The starting design was a 79-residue helical minibinder that lay across several loops of feline CD70, mainly through its second and third helices.

Target sequence: MDKNRPGRSGCEETWRPSRLLGHSCLERDMAELQLNHTGQRLDHRLRWQGSPALGRSFVDGLELDDGGQLRVRRGGVYRLHIQVTLANCSSSTRAARPPRATLTVGICSPAAHSISLLRLSFHGGCVAASQRLTPLARGDTLCTNLTLPLLPSANADETFFGVQLVHP

Starting design: PPNFGLETLSDARLDRLVAQLRAEMRPYLSDDDLDDIIFFLFQIQGQPNPDQYIADFINRFPPDQAERLRDFFRRFAAQ

Here is the predicted structure of the unmutated complex.
């Protein structure tokens, strides 16, 4: 029996009695983030936050750095998903024009892995949303940017960013 | 400290702002640039500190255009 393989498959190596319900080899790295604009001046780069104390947002198995950017701890194939809604965009008929802005998601660090992963325009209005699968490596930091420093809605049901490890 | 002295924008004041911005800045900014600024102004209407939001948005423009916009917003705020 290869004692090192259970840890590499993501299963816990902790001894447990065989008759107890107790453990799962289905542990997966995942995060669901809401916008963090506390104390933030207007910026092209979006900052994120995640905690059960903030409602239904969380980070499990990944890191969220001091700049509000998500860093991967374990290499694998991840599903990324994002939605950004522009604040006050749909509430005024006088201002209801599509902005000339692009939402991007990419690997911003390390420089050797730097690449764009999602590029979205605000089609038909105020919402940009998409998902994709992509391999990510340990230490990859995901960054999100708007090409114009517009104001996103802070409502977590219309502005959110998440990842899920689907294949180690 | 305030950048321009702008207070919260009422609907009427915002309409005047938009009209004056188009009239005065048309020689210096493209129609697309003006539309982006106007969209942003409607987006921040009702925010407690529109002055700082506007100042930060203007900083993205080339220095000559940014200074003309600052001068415009200063003059508008003094009305």
């Amino acid at each position: 029996m290869d004692k090192n393989r259970p840890g590499r498959s993501g299963c816990e190596e902790t001894w447990r009695p065989s008759r107890l319900l107790g453990h799962s080899c289905l542990e997966r790295d995942m995060a669901e983030l809401q916008l963090n604009h506390t104390g933030q001046r207007l910026d092209h780069r979006l900052r994120w936050q995640g905690s059960p104390a903030l409602g239904r947002s969380f980070v499990d198995g990944l890191e969220l750095d001091d700049g509000g950017q998500l860093r991967v701890r374990r290499g694998g194939v991840y599903r990324l998903h994002i939605q950004v809604t522009l604040a006050n965009c749909s509430s005024s008929t006088r201002a209801a024009r599509p902005p000339r802005a692009t939402l991007t998601v990419g690997i911003c660090s390390p420089a050797a892995h730097s690449i764009s992963l999602l590029r979205l325009s605000f089609h038909g209005g105020c919402v940009a949303a998409s998902q994709r699968l992509t391999p990510l490596a340990r230490g990859d930091t995901l960054c999100t940017n708007l090409t114009l420093p517009l104001l996103p809605s802070a409502n977590a049901d219309e502005t959110f960013f998440g990842v899920q490890l689907v294949h180690p | 400290p305030p950048n321009f002295g702008l207070e919260t924008l009422s609907d009427a004041r915002l309409d005047r702002l938009v009209a004056q911005l188009r009239a005065e800045m048309r020689p210096y900014l493209s129609d697309d640039d003006l539309d982006d600024i106007i969209f942003f102004l409607f987006q921040i209407q009702g925010q407690p500190n529109p002055d700082q939001y506007i100042a930060d948005f203007i900083n993205r423009f080339p220095p000559d255009q940014a200074e003309r916009l600052r001068d415009f917003f200063r003059r508008f705020a003094a009305q």

In the binder's second helix, Phe39 rested on a nonpolar patch and Gln43 hydrogen-bonded to the target's backbone. The binder's Phe40, Tyr53 and Phe57 gathered around target Leu42, while its Asp15, Asp32 and Asp56 formed salt bridges with target Arg94, Arg100 and Arg41, respectively. All structures and changes in binding were computed, not measured.

The first round changed phenylalanine 39 to tyrosine and phenylalanine 42 to glutamine. Phe39 had touched target Leu86, Cys89, Pro99 and Leu150, and Phe42 had lain against target Arg94 and Ala95. The pair was predicted to be neutral and was not kept. The tyrosine retained most of the patch and the glutamine bonded to the backbone of Arg94, suggesting that position 42 did not need a ring.

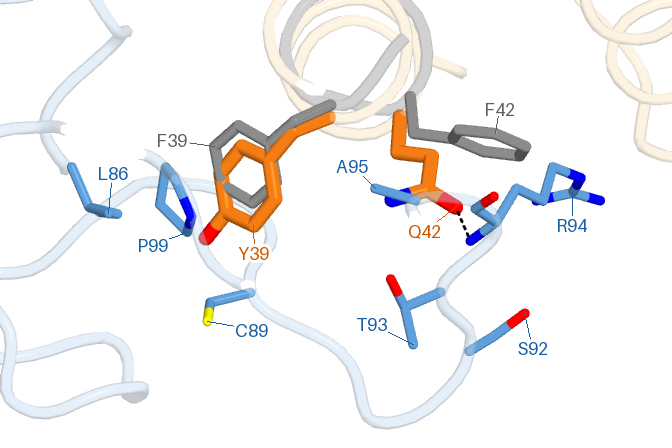
Phenylalanine 39 to tyrosine and phenylalanine 42 to glutamine, with old side chains gray, new ones orange and target residues, including Leu86, Arg94 and Pro99, blue. Each close-up shows one of several predicted models, with close polar atoms joined by dashes; the text follows the consensus of the predictions, so the two can differ.

Round two changed aspartate 32, the partner of target Arg100, to glutamate, and phenylalanine 42, beside target Arg94, to aspartate. Predicted affinity increased, making this the best design so far. Binder Asp42 formed a salt bridge with Arg94 and bonded to the backbone of target Thr93 and Arg94, while binder Glu32 touched Arg100 without the bridge. The new charge pair was the likelier cause, though neither change was tested alone.

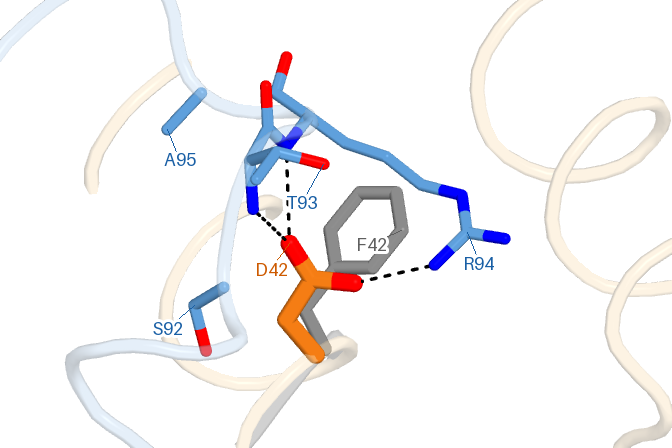
Phenylalanine 42 to aspartate, beside target Ser92 through Ala95.

Next came aspartate 35 to tyrosine and aspartate 42 to tryptophan, both in the second helix. These acids had paired with target Arg97 and Arg94, respectively, and bonded to nearby backbone. The result was predicted to be neutral, so both aspartates stayed. The tyrosine lay against target Arg97 and Pro99 and bonded to the former's backbone, and the tryptophan rested on Arg94. Aromatic packing may have offset the lost salt bridges.

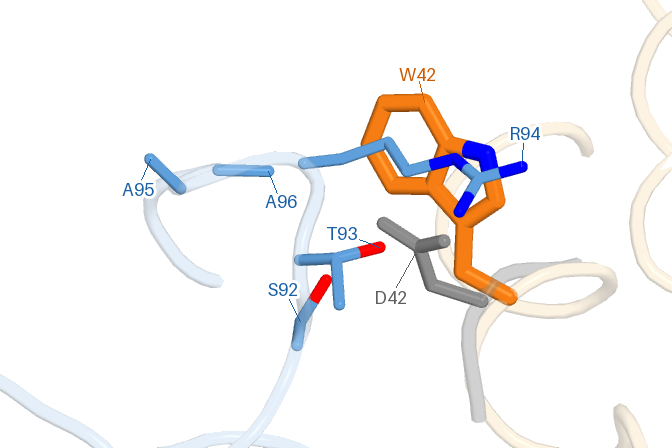
Aspartate 42 to tryptophan, with target Ser92 through Ala96.

Round four changed phenylalanine 39, on the nonpolar patch, to isoleucine, and aspartate 42, paired with target Arg94, to glutamate. This was predicted to be deleterious. The glutamate kept the salt bridge, but the isoleucine touched only target Ala95 and Pro99. A short, branched side chain probably could not span the patch as the ring had.

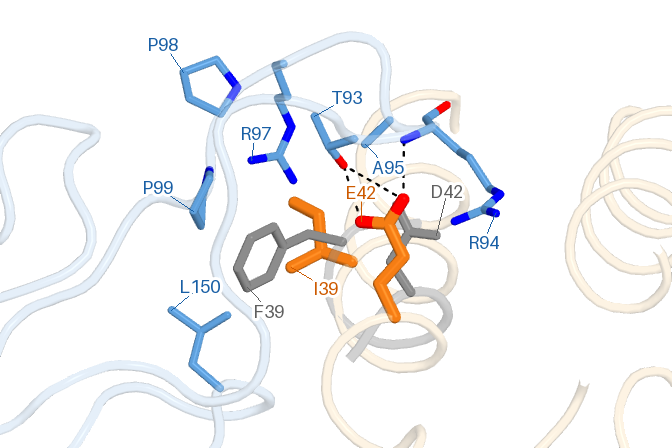
Aspartate 42 to glutamate and phenylalanine 39 to isoleucine, near target Arg94, Pro99 and Leu150.

In round five, phenylalanine 40 and tyrosine 53 each became tryptophan. Both had touched target Leu42, and the phenylalanine also met target Leu150. Predicted affinity decreased sharply. Binder Trp40 bonded to the backbone of target Pro149, and binder Trp53 lay against target Arg41 and Leu151. Neither touched Leu42, suggesting that the larger rings did not fit around it.

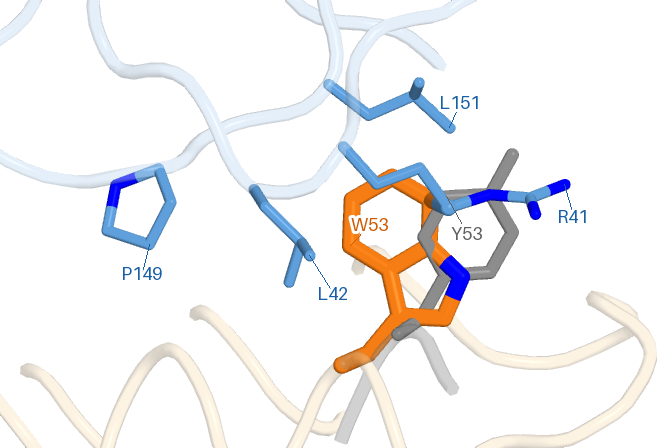
Tyrosine 53 to tryptophan, among target Arg41, Leu42, Pro149 and Leu151.

Round six changed aspartate 15, in the first helix, to glutamine and glutamate 32 to lysine. The aspartate had paired with target Arg94, and the glutamate had touched target Arg100. The combination was predicted to be strongly deleterious, and the binder could not be placed reliably. Removing two acids and adding a positive charge plausibly weakened attraction to this arginine-rich loop.

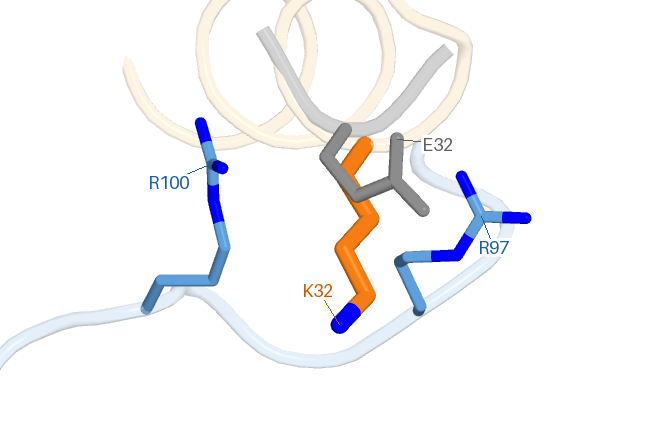
Glutamate 32 to lysine, overlaid on the earlier design's pose near target Arg97 and Arg100.

The seventh round combined aspartate 35 to arginine with tyrosine 53 to isoleucine. The aspartate had engaged target Ala96 and Arg97, and the tyrosine target Leu42. Predicted affinity decreased greatly, with no dependable model of the complex. Repulsion from Arg97 or poorer coverage of Leu42 could have been responsible.

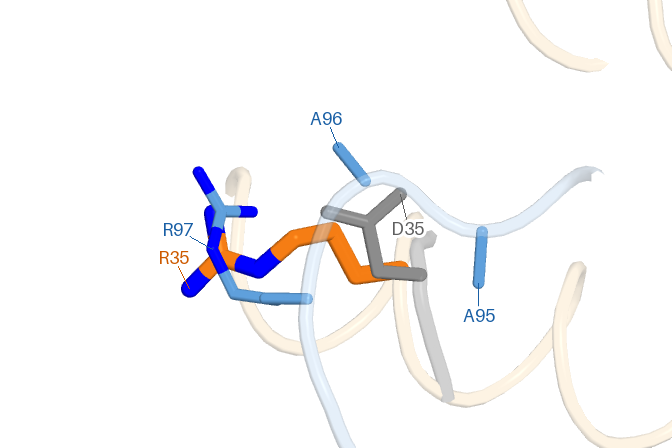
Aspartate 35 to arginine, superimposed on the earlier pose beside target Ala95, Ala96 and Arg97.

Round eight changed glutamine 47 and arginine 60 to methionine. The glutamine, in a loop, had only grazed target Leu151; the arginine, in the third helix, had touched target Leu148 and sat close to target Arg100. The pair was predicted to be beneficial and was carried forward. Binder Met47 settled against Leu151, and binder Met60 against target Leu148 and Pro149. Relief of repulsion between the arginines and added nonpolar contact may both have helped.

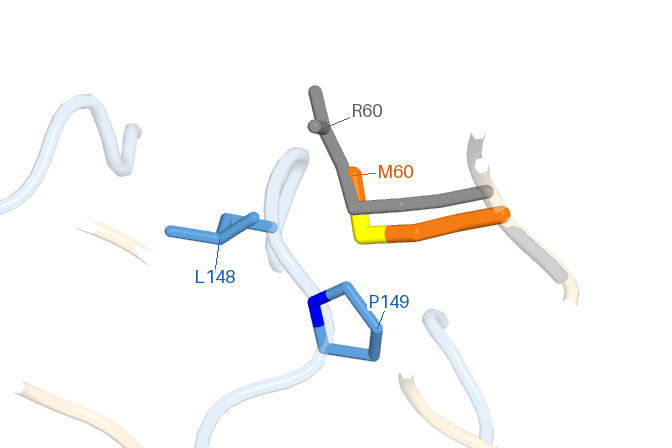
Arginine 60 to methionine, next to target Leu148 and Pro149.

Round nine changed proline 48 to glutamate, alanine 55 to valine and methionine 60 to glutamate. Only the methionine had made steady contact, with target Leu148 and Pro149. Predicted affinity was essentially unchanged, and the set was not adopted. Binder Glu60 kept Pro149 and hydrogen-bonded to target His44, while the other two stayed off the interface. Perhaps losing the positive charge at position 60 had mattered more than gaining methionine.

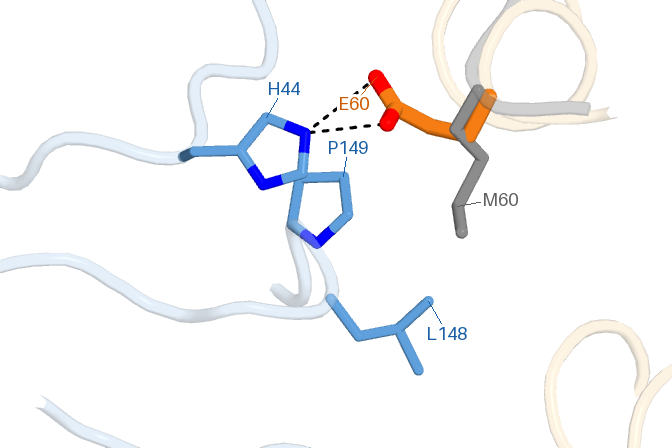
Methionine 60 to glutamate, with target His44, Leu148 and Pro149.

The tenth round changed aspartate 36 to serine, phenylalanine 39 to histidine and phenylalanine 57 to alanine. These had, respectively, paired with target Arg100, covered the nonpolar patch, and touched target Leu42, Leu148 and Pro149. Together the changes were predicted to be highly deleterious. The serine and alanine touched only Pro149, and the histidine left target Leu86 and Leu150 for the stretch from Ala95 to Pro99. Lost packing and the lost salt bridge probably shared the blame.

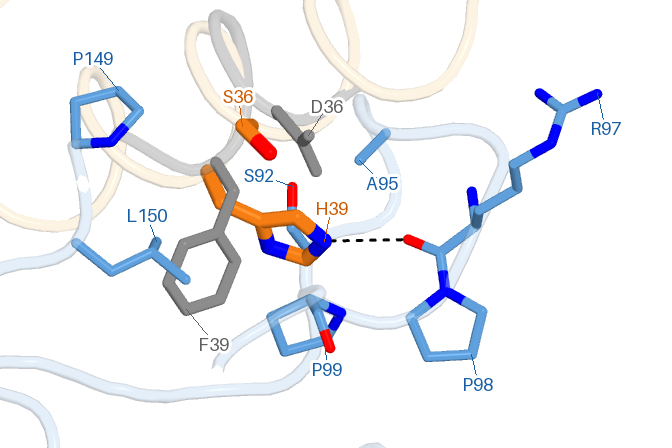
Phenylalanine 39 to histidine and aspartate 36 to serine, near target Arg97, Pro99 and Pro149.

Round eleven changed aspartate 31, in the second helix, and arginine 74, in the fourth, to glutamate. Neither had touched the target consistently. The pair was predicted to be neutral and was set aside. Binder Glu31 gained a hydrogen bond from its backbone to target Arg97, and position 74 remained out of contact. Both were probably too peripheral to matter much.

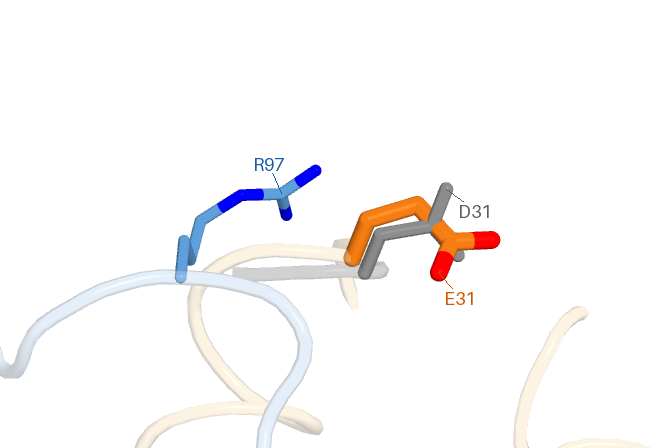
Aspartate 31 to glutamate, beside target Arg97.

Round twelve paired aspartate 11 to glutamate with phenylalanine 39 to isoleucine. The aspartate, in the first helix, had held target Arg94 through a salt bridge and its own backbone; the ring had covered the nonpolar patch. Predicted affinity decreased. The glutamate kept only the backbone bond, and the isoleucine missed target Leu86, Cys89 and Ser92. As in round four, this pointed to the isoleucine without isolating it.

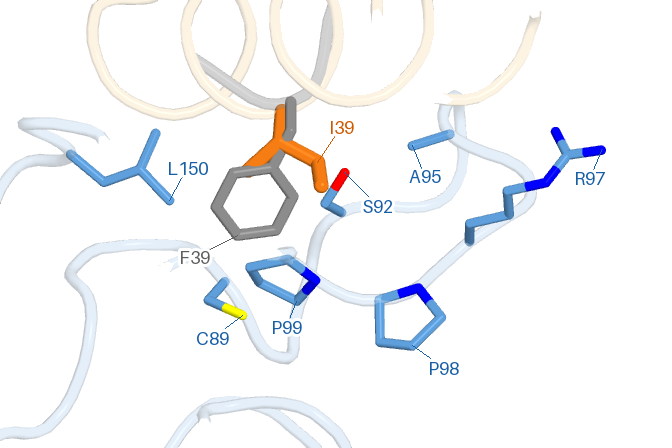
Phenylalanine 39 to isoleucine, among target Cys89, Ala95, Pro99 and Leu150.

Round thirteen changed aspartate 36 to glutamate, isoleucine 38 to tryptophan and glutamine 43 to serine. The aspartate had paired with target Arg100, the isoleucine had touched target Arg94 and Ala95, and the glutamine had bonded to the backbone of target Ala87 and Leu151. Predicted affinity decreased steeply, and no trustworthy binding position emerged. Serine may have been too short for those bonds, or tryptophan may have crowded the loop.

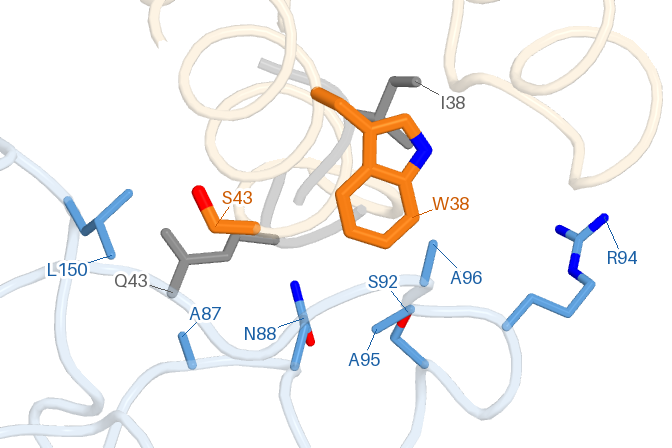
Glutamine 43 to serine and isoleucine 38 to tryptophan, placed on the earlier pose near target Ala87, Asn88 and Arg94.

Round fourteen changed aspartate 11 to glutamate, isoleucine 54 to leucine and phenylalanine 61 to methionine. The aspartate had held target Arg94; the others, in the third helix and the following loop, had made no lasting target contact. The set was predicted to be beneficial and gave the new best design so far. The glutamate kept both links to Arg94, and the other two stayed clear of the target. The contacts did not readily explain the gain, which might have come from packing within the binder.

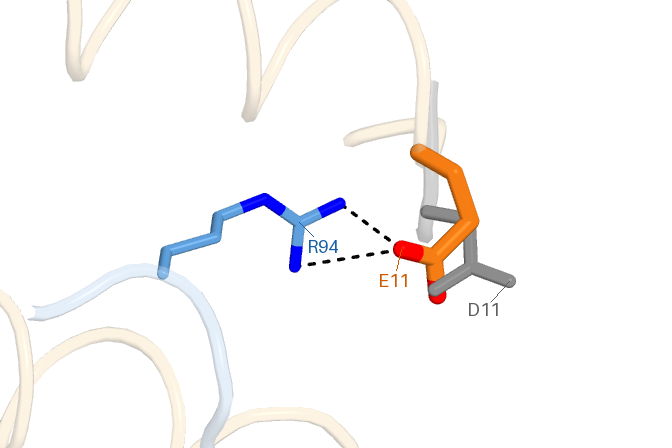
Aspartate 11 to glutamate, beside target Arg94.

Round fifteen changed aspartate 35 to leucine, glutamine 43 to asparagine and phenylalanine 57 to histidine. On the target, the aspartate had paired with Arg97, the glutamine had bonded to Ala87 and Leu151, and the ring had touched Leu42, Leu148 and Pro149. This was predicted to be strongly deleterious. The leucine kept some packing but no polar bonds, the asparagine touched only target Leu150, and the histidine only Pro149. The shorter amide probably could not reach the backbone, though any of the three losses could have contributed.

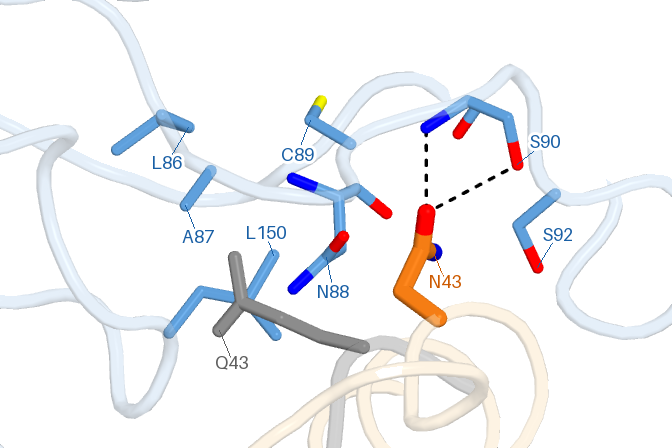
Glutamine 43 to asparagine, near target Ala87, Asn88 and Leu150.

In round sixteen, the changes were arginine 22 to lysine, phenylalanine 39 to glutamate and tyrosine 53 to leucine. The arginine had bonded to the backbone of target Arg94, the phenylalanine had covered the nonpolar patch, and the tyrosine had touched target Leu42 and Leu151. A large decrease in predicted affinity followed. The lysine merely brushed Arg94, the glutamate kept only target Pro99, and the leucine lost Leu42. A charge on the nonpolar patch was likely part of the cost.

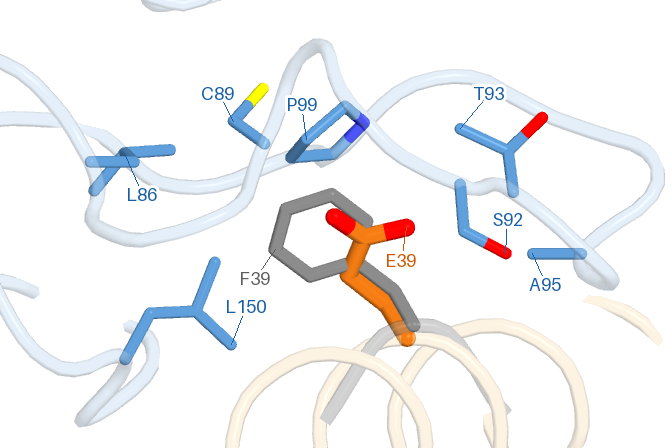
Phenylalanine 39 to glutamate, among target Leu86, Cys89, Pro99 and Leu150.

Round seventeen changed aspartate 36 to tryptophan and aspartate 42 to leucine. These had made salt bridges and backbone bonds with target Arg100 and Arg94, respectively. The pair was predicted to be severely deleterious. The tryptophan lay against target Pro99, Leu148 and Pro149, the leucine against Arg94, and binder Asp33 also lost its bridge to Arg100. Here, new packing apparently could not replace the polar network.

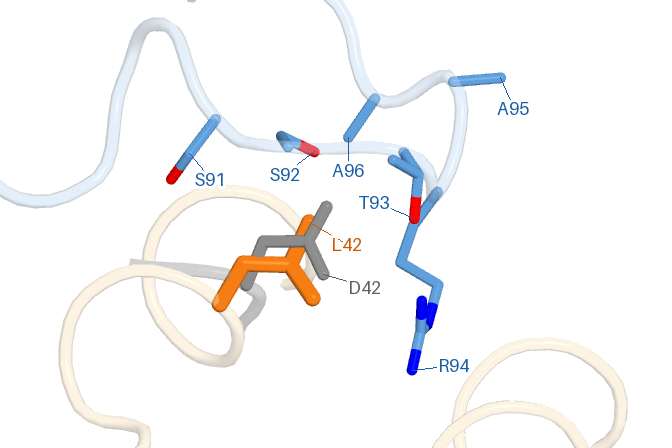
Aspartate 42 to leucine, with target Ser91 through Ala96.

The best design overall came from round fourteen, and its predicted affinity was far higher than the starting design's. It carried aspartates 11 and 32 to glutamate, phenylalanine 42 to aspartate, isoleucine 54 to leucine, and glutamine 47, arginine 60 and phenylalanine 61 to methionine.

Final design: PPNFGLETLSEARLDRLVAQLRAEMRPYLSDEDLDDIIFFLDQIQGMPNPDQYLADFINMMPPDQAERLRDFFRRFAAQ

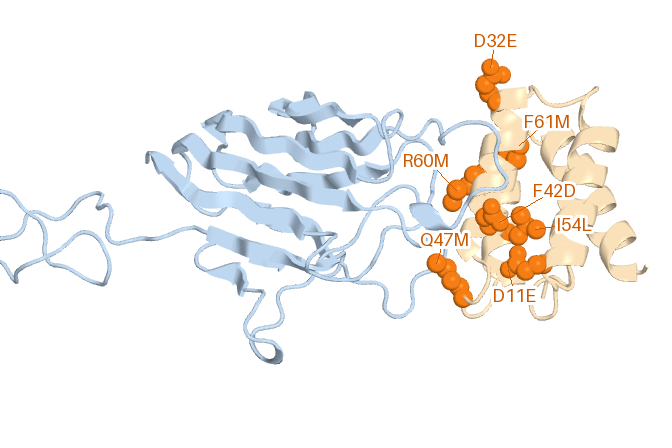
The final complex, with the target pale blue, the binder pale orange and side chains that differ from the start as orange spheres.

Since changes always came in groups, the lessons for single positions were inferences. The predictions favored a binder with an aromatic core: phenylalanine or tyrosine at position 39 over target Leu86, Pro99 and Leu150, and the binder's Phe40, Tyr53 and Phe57 around target Leu42. They favored glutamine at 43, long enough to bond to the backbone of target Ala87 and Leu151. Around that core they favored acids at binder positions 11, 15, 32, 33, 35, 36 and 42, facing target Arg94, Arg97 and Arg100, although aromatics at 35 and 42 were tolerated together. Methionine suited position 47, and methionine or glutamate suited 60. The predictions disfavored designs that put positive charge near the target's arginines, placed isoleucine, histidine or glutamate at 39, shortened 43, replaced the aspartate at 36, or enlarged or shrank the side chains around target Leu42.